Side-chain substitutions in a nanobody modelled against a Microcystis HicB antitoxin

A binder at this site has to cover nonpolar groups on a set of strands and a helix while accommodating nearby acidic side chains, which are costly to remove from water. The target is a HicB family antitoxin from a type II toxin-antitoxin system of Microcystis, and the sequence used may be a single domain of it. The binder is a nanobody (VHH).

Target sequence: MNPTTDDFNGFSINIFQDEERDWIAYLVEMPSVSAFADSPQTALNQLILAWEGVKESYRQHGEEIPHLAMTKN

Starting nanobody: EVQLVESGGGVVQPGGSLRLSCAASGFTFKNIQLYWYRQAAGIERELIASIQVNGKADYVDSVKGRFTISRDNSENTMYLQMNSLRAEDTGLYYCATVAILGNQPRSVWGQGTLVTVSS

Backbone model:
Amino acid sequence: MNPTTDDFNGFSINIFQDEERDWIAYLVEMPSVSAFADSPQTALNQLILAWEGVKESYRQHGEEIPHLAMTKN
Amino acid sequence: EVQLVESGGGVVQPGGSLRLSCAASGFTFKNIQLYWYRQAAGIERELIASIQVNGKADYVDSVKGRFTISRDNSENTMYLQMNSLRAEDTGLYYCATVAILGNQPRSVWGQGTLVTVSS
């Protein structure tokens, strides 16, 4: 599994197994964007879906999609 | 207290319909992805549907076209409309999500509602 921050506008991904043995995937700097599953790959796939939904929600409300400010020109 | 409570399960004949509800307390569904799982006896729990913040749904092939997931954030409730039910849909149906508790994301599961499809 090779999650990249390019897919998530610079936000960091963490994936871990919680105390109920579910795999949690989430954006570290924006953890309300999160997902879970019974495997780490499925959790990551669900996180991708969650992020797409969040981006579309921001677009529908006319708001700028969040990104982690990582560079200055 | 953070809690999910499913309701709406019951006994139906093949071809019948049921509508399941999942109510949250202690937190709000706003801005989080929601899930329905099911578990038949002797089988691992399986994800059957998910719904994004924007209302876009995703389904496993075995329920696509028959089940519809929806959400009502103002009622803090998620639904699963199940049509054209089959014997293999029998099982315990769970709603689930991730909530932020004590600065950490954690899975939250309901106790399940039983759906029995039999003639």
């Amino acid at each position: 599994m090779n999650p990249t921050t390019d897919d998530f506008n610079g936000f960091s991904i963490n994936i871990f197994q919680d105390e109920e043995r579910d795999w949690i995937a989430y954006l570290v700097e924006m953890p309300s964007v999160s997902a879970f599953a019974d495997s780490p790959q499925t959790a990551l796939n669900q996180l991708i879906l969650a992020w797409e939904g969040v981006k579309e929600s921001y677009r529908q409300h006319g708001e700028e999609i969040p990104h982690l400010a990582m560079t200055k020109n | 207290e953070v809690q999910l409570v499913e309701s709406g399960g019951g006994v139906v004949q093949p071809g019948g319909s049921l509508r399941l509800s999942c109510a949250a307390s202690g937190f709000t569904f706003k801005n989080i992805q929601l899930y329905w799982y099911r578990q038949a006896a002797g089988i691992e729990r399986e994800l059957i549907a998910s719904i994004q913040v924007n209302g876009k749904a995703d389904y496993v092939d075995s329920v696509k076209g028959r089940f519809t997931i929806s959400r009502d954030n103002s009622e803090n409730t998620m639904y699963l409309q199940m049509n054209s039910l089959r014997a293999e849909d029998t099982g315990l149906y769970y709603c689930a999500t991730v909530a932020i508790l004590g600065n950490q994301p954690r899975s939250v599961w309901g106790q399940g509602t039983l759906v029995t499809v039999s003639s």

All structures are computed, and every outcome comes from comparing predicted interfaces, not from measurement. Numbering is sequential along each chain and follows no antibody scheme. Target residues are always identified as such; all others belong to the nanobody. Each candidate is made from, and compared with, the baseline, meaning the best design so far.

(1) A96S, in CDR3, is predicted to be damaging. A96 rests against the ring of target F36, whereas the serine variant cannot be placed on the target with confidence. A hydroxyl may be poorly suited to this nonpolar contact. The starting design remains the baseline.

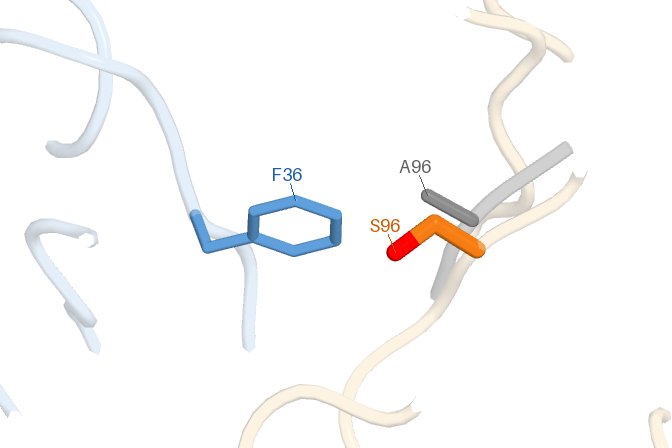
A96S beside target F36, with the old side chain in gray, the new one in orange and the target in blue. Throughout, dashed lines are the polar contacts of just the one model drawn; some don't hold up in repeat predictions, and the text doesn't count them.

(2) N31G, in CDR1, is predicted to be tolerated, with no clear gain. Asparagine and glycine both only graze target S32, suggesting that this side chain contributes little. Elsewhere, Q33 gains a hydrogen bond to the backbone of target Q46, V53 meets target G53 and V54, and W109 loses its packing against target D22. The mutation is not kept.

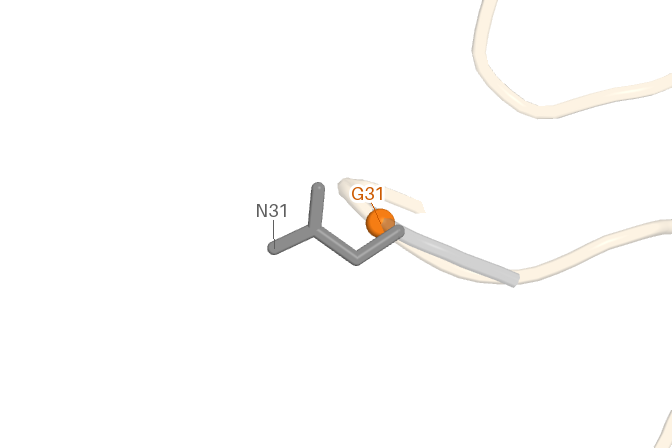
N31G, with no target residue near enough to be drawn.

(3) With Y35R in CDR1 and D58A in CDR2, the modelled interaction gets weaker. In the baseline, Y35 lies against target A35, F36 and Q46, and D58 against target L49. The candidate has no reliable binding geometry and is discarded. Replacing an aromatic ring with a charge beside target F36 is a plausible cost, but the two mutations cannot be separated.

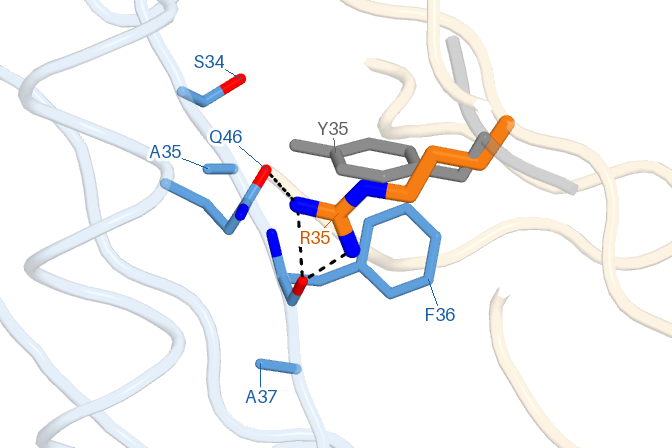
Y35R with target S34, A35, F36, A37 and Q46.

(4) S50D, in CDR2, lowers predicted affinity. The serine forms a hydrogen bond with target Q46, and with aspartate the arrangement of the complex becomes uncertain. A larger, charged group that cannot donate a hydrogen bond may fit badly against the helix. S50 stays.

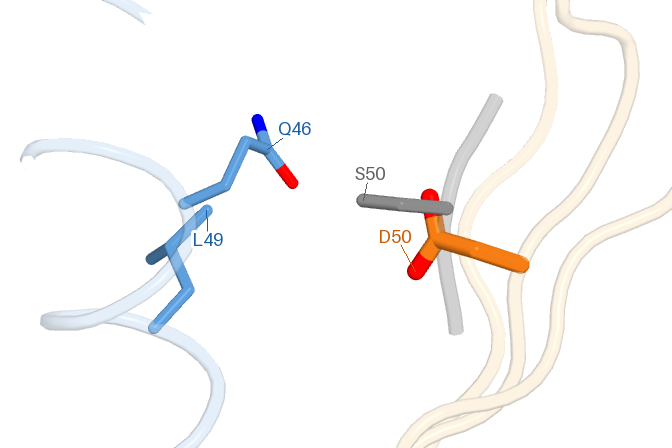
S50D near target Q46 and L49.

(5) The candidate combining Q52F in CDR2 with S107K in CDR3 is predicted to bind more tightly. Q52 hydrogen-bonds to the backbone of target L49 and G53; phenylalanine gives up those bonds and lies against target Q46 and L49. S107 hydrogen-bonds to target D18 and D22, while lysine forms salt bridges with target D18, E20 and D22 and also contacts target F36. Nearby, Y35 gains a hydrogen bond to the backbone of target F36, and Q33 loses its hold on target A50. Lysine seems well matched to an acidic cluster beside an aromatic ring, although this comparison isolates neither mutation. Both enter the baseline.

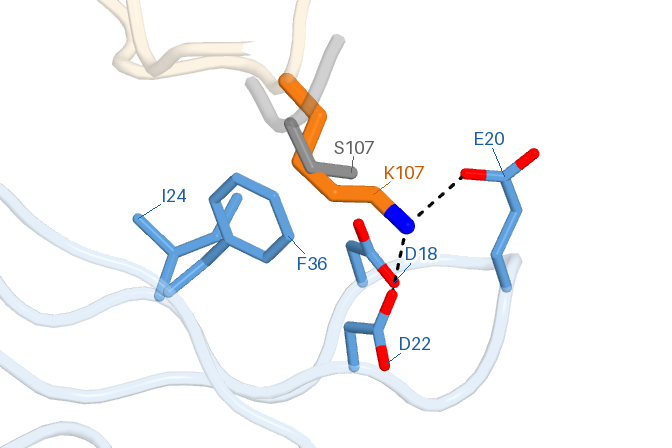
S107K among target D18, E20, D22, I24 and F36.

(6) N31V in CDR1 and N54H in CDR2 together leave predicted affinity about the same. Valine loses the glancing contacts of N31. Histidine only brushes target S57, where N54 contacts target G53 and hydrogen-bonds to target E56. V53 also leaves target V54, while S50 gains a hydrogen bond to target Q46. The losses may be minor or offset, and the baseline is unchanged.

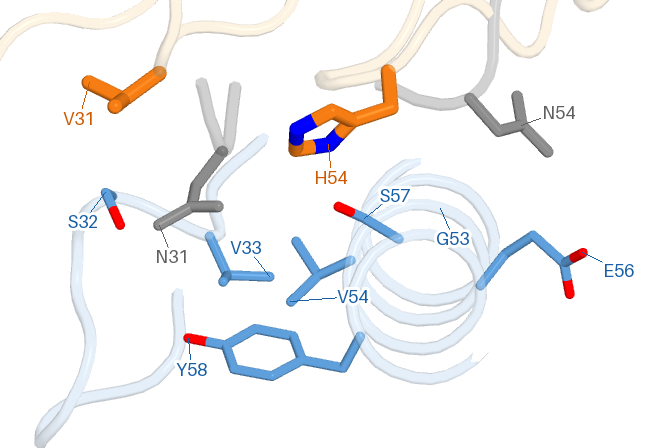
N54H and N31V with target residues including S32, G53, E56 and S57.

(7) I100D, in CDR3, makes no appreciable difference to the modelled interaction. Either side chain sits against target P31, so this contact apparently does not require a hydrophobic residue. Along the loop, Q104 picks up target F16 as P105 loses target F16 and I24. Isoleucine is retained.

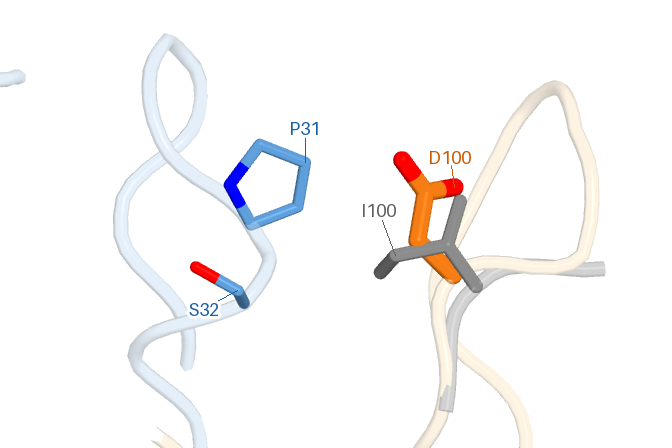
I100D next to target P31 and S32.

(8) I32Y, in CDR1, is predicted to be advantageous. Isoleucine has no consistent partner on the target, but tyrosine reaches target S32. The longer aromatic side chain probably extends the interface over this loop, outweighing the loss of contact between F52 and target Q46. This candidate becomes the baseline.

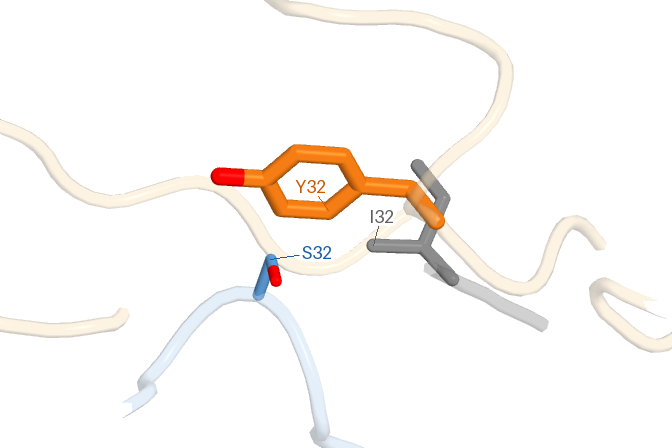
I32Y beside target S32.

(9) Y32M in CDR1, paired with V98Y in CDR3, is predicted to be severely damaging. Y32 contacts target S32 and V98 contacts target S34 and F36, but no dependable model of the complex emerges once both are replaced. Crowding at position 98, loss of the ring at position 32, or both could be responsible. Neither mutation is carried forward.

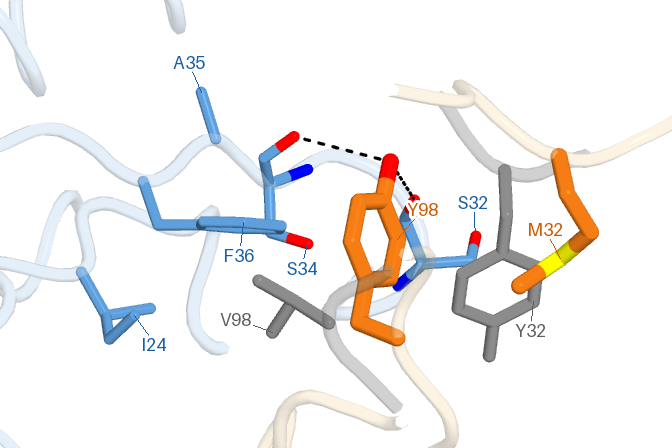
V98Y and Y32M with target I24, S32, S34, A35 and F36.

(10) For I100F and R106W, both in CDR3, predicted affinity is lower. Phenylalanine keeps the contact with target P31 and adds target Y26. Tryptophan gives up the arginine's salt bridge to target E19 and scarcely reaches target I24, and W109 loses a hydrogen bond to target E20. The lost charge pair may outweigh the added packing, though neither mutation is tested alone. The baseline stands.

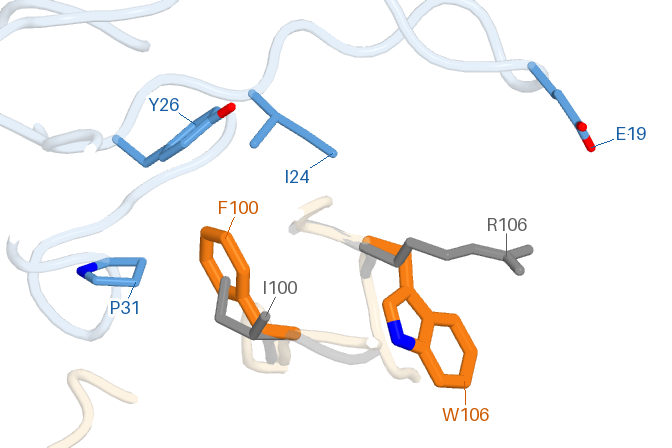
I100F and R106W with target E19, I24, Y26 and P31.

(11) K107T, in CDR3, weakens the modelled interaction. Threonine contacts target D22, I24 and F36, but a hydrogen bond to target D18 replaces the salt bridges across the acidic cluster. Framework R45 gains a salt bridge to target D22, and W109 loses its bond to target E20. A short, neutral side chain appears to serve this cluster less well than lysine, which is kept.

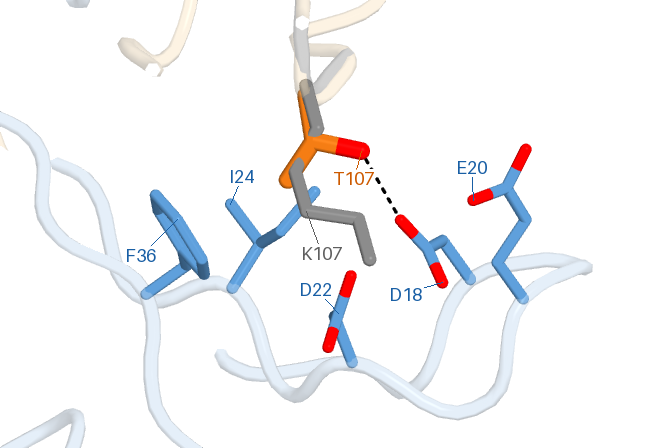
K107T among target D18, E20, D22, I24 and F36.

(12) The K107R candidate is predicted to bind far more weakly. Arginine makes the same salt bridges to target D18, E20 and D22 and has the same packing partners, and N54 even gains a hydrogen bond to target E56. The contacts do not explain the result. Positive charge alone seems insufficient, and K107 remains.

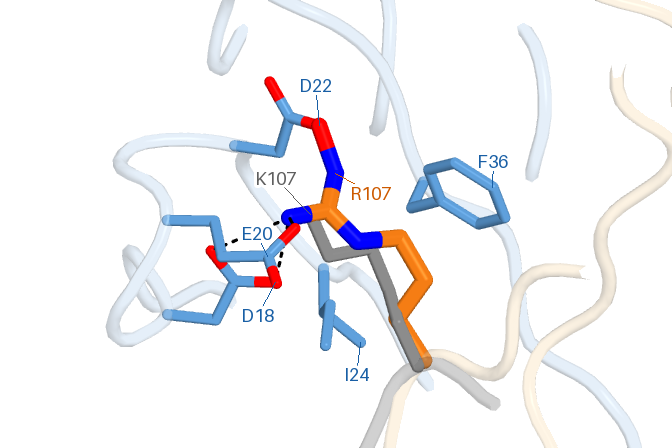
K107R among target D18, E20, D22, I24 and F36.

(13) V53Y, in CDR2, is predicted to be damaging. Valine contacts only target V54, whereas tyrosine also meets target V33, A50 and G53 and hydrogen-bonds to the backbone of target S32 and V33. W109 loses its bond to target E20. The richer local contacts offer no explanation, although accommodating the large ring may carry a cost. Valine stays.

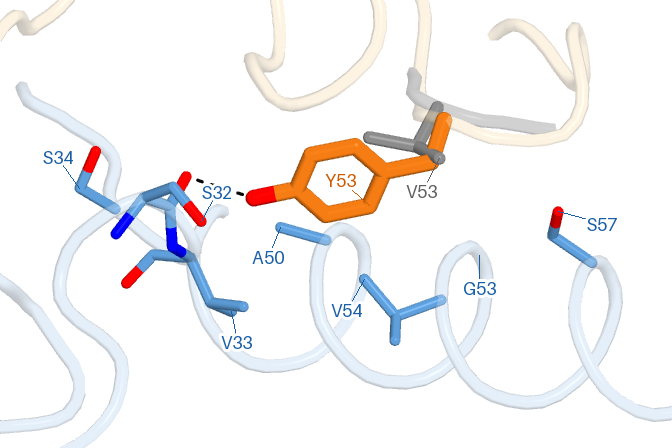
V53Y with target residues including S32, V33, A50, G53 and V54.

(14) With Q33T in CDR1, the modelled interaction gets stronger. Glutamine hydrogen-bonds to target Q46, while threonine only skims target S34 and A50. K107 gains contact with target I24, but Y35 and W109 lose their hydrogen bonds to the target F36 backbone and target E20, respectively. Those bonds therefore seem dispensable. A compact, branched residue may let the surfaces settle together better, though the contacts do not establish this. T33 joins the baseline.

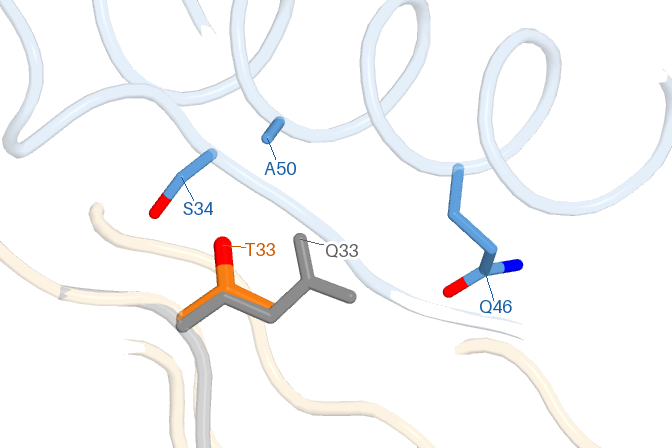
Q33T near target S34, Q46 and A50.

(15) P105G, in CDR3, sharply lowers predicted affinity. Proline lies against target F16, I24 and Y26, which glycine hardly reaches, and a new hydrogen bond from the N31 backbone to target S32 does not compensate. The proline ring probably supplies both nonpolar surface and loop rigidity, and it is retained.

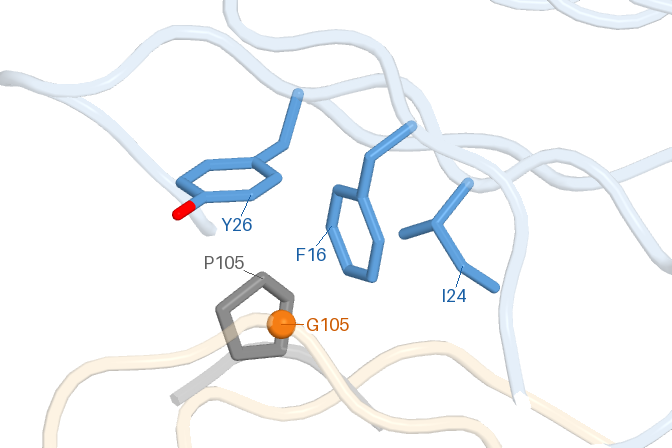
P105G facing target F16, I24 and Y26.

(16) The candidate carrying V98M in CDR3 is predicted to bind more weakly. Valine covers target S34, A35 and F36; methionine trades target A35 for target I24, while P105 gains contact with target S34. The short, branched valine may fit this strand more closely than a long, flexible chain. The mutation is dropped.

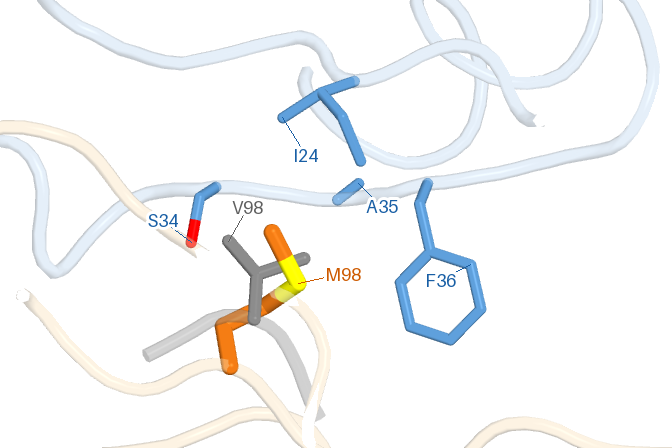
V98M with target I24, S34, A35 and F36.

(17) T33A, in CDR1, makes the modelled interaction much weaker. The light contacts with target S34 and A50 disappear, and Y35 gains a hydrogen bond to the backbone of target S34. Such small changes do not account for so large an effect. Because threonine is favored over both glutamine and alanine, its intermediate size or branching may help shape CDR1. T33 is kept.

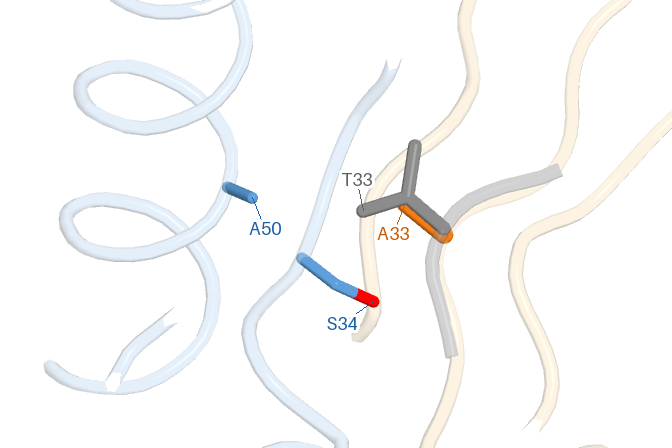
T33A near target S34 and A50.

(18) F52Y, in CDR2, raises predicted affinity. Both rings lie against target L49 and A50, and neighboring N54 gains contact with target S57. No hydrogen bond from the added hydroxyl to the target is seen, so the benefit may come from a small adjustment of the loop or better solvation of the ring's edge. The mutation is adopted.

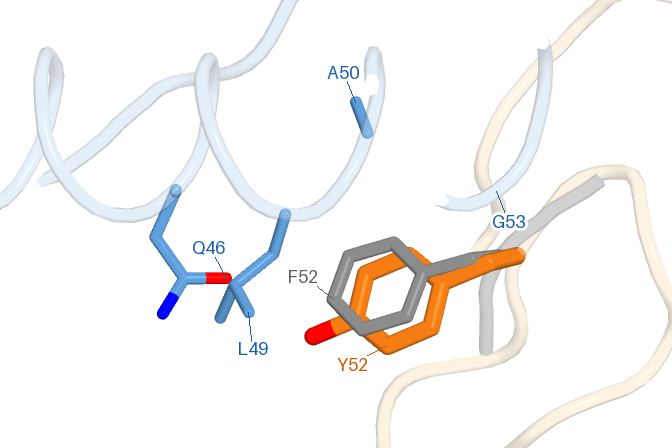
F52Y with target Q46, L49, A50 and G53.

Candidate 18 is the best design overall, differing from the start by I32Y, Q33T, Q52Y and S107K. Its interface is modelled with confidence, and it is predicted to bind far more tightly than the starting nanobody.

Final nanobody: EVQLVESGGGVVQPGGSLRLSCAASGFTFKNYTLYWYRQAAGIERELIASIYVNGKADYVDSVKGRFTISRDNSENTMYLQMNSLRAEDTGLYYCATVAILGNQPRKVWGQGTLVTVSS

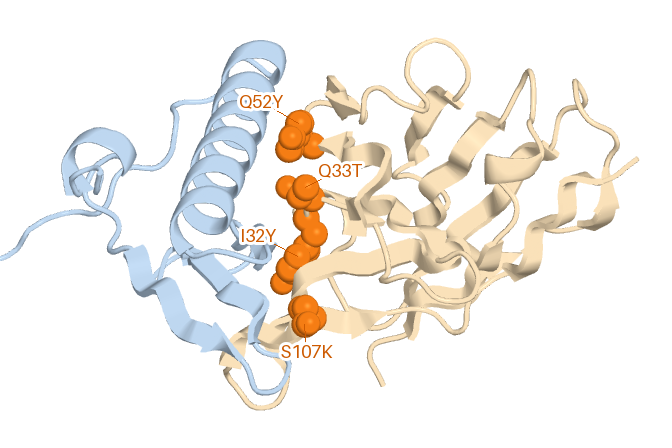
The whole final complex, with the target in pale blue, the nanobody in pale orange and the side chains that differ from the start as orange spheres.

Against this target, the predictions favor a largely nonpolar center around target F36, formed by aromatic Y35, Y37 and W109 and compact A96 and V98. Beside it, they favor lysine at position 107 for the acidic cluster of target D18, E20 and D22, and proline at position 105 against target Y26. Tyrosine is preferred at position 52, over target L49 and A50, and at position 32, against target S32. Position 33 does best with threonine despite making little direct contact, while positions 31, 54 and 100 tolerate some change.

The predictions disfavor serine at position 96, aspartate at position 50, and the larger replacements tried for V53 and V98. The heaviest predicted penalties from single mutations come from trimming P105 to glycine or T33 to alanine, and from exchanging K107 for arginine. Preserving a charge or adding contacts is therefore no assurance of a better modelled interaction, and side-chain shape appears to matter as well.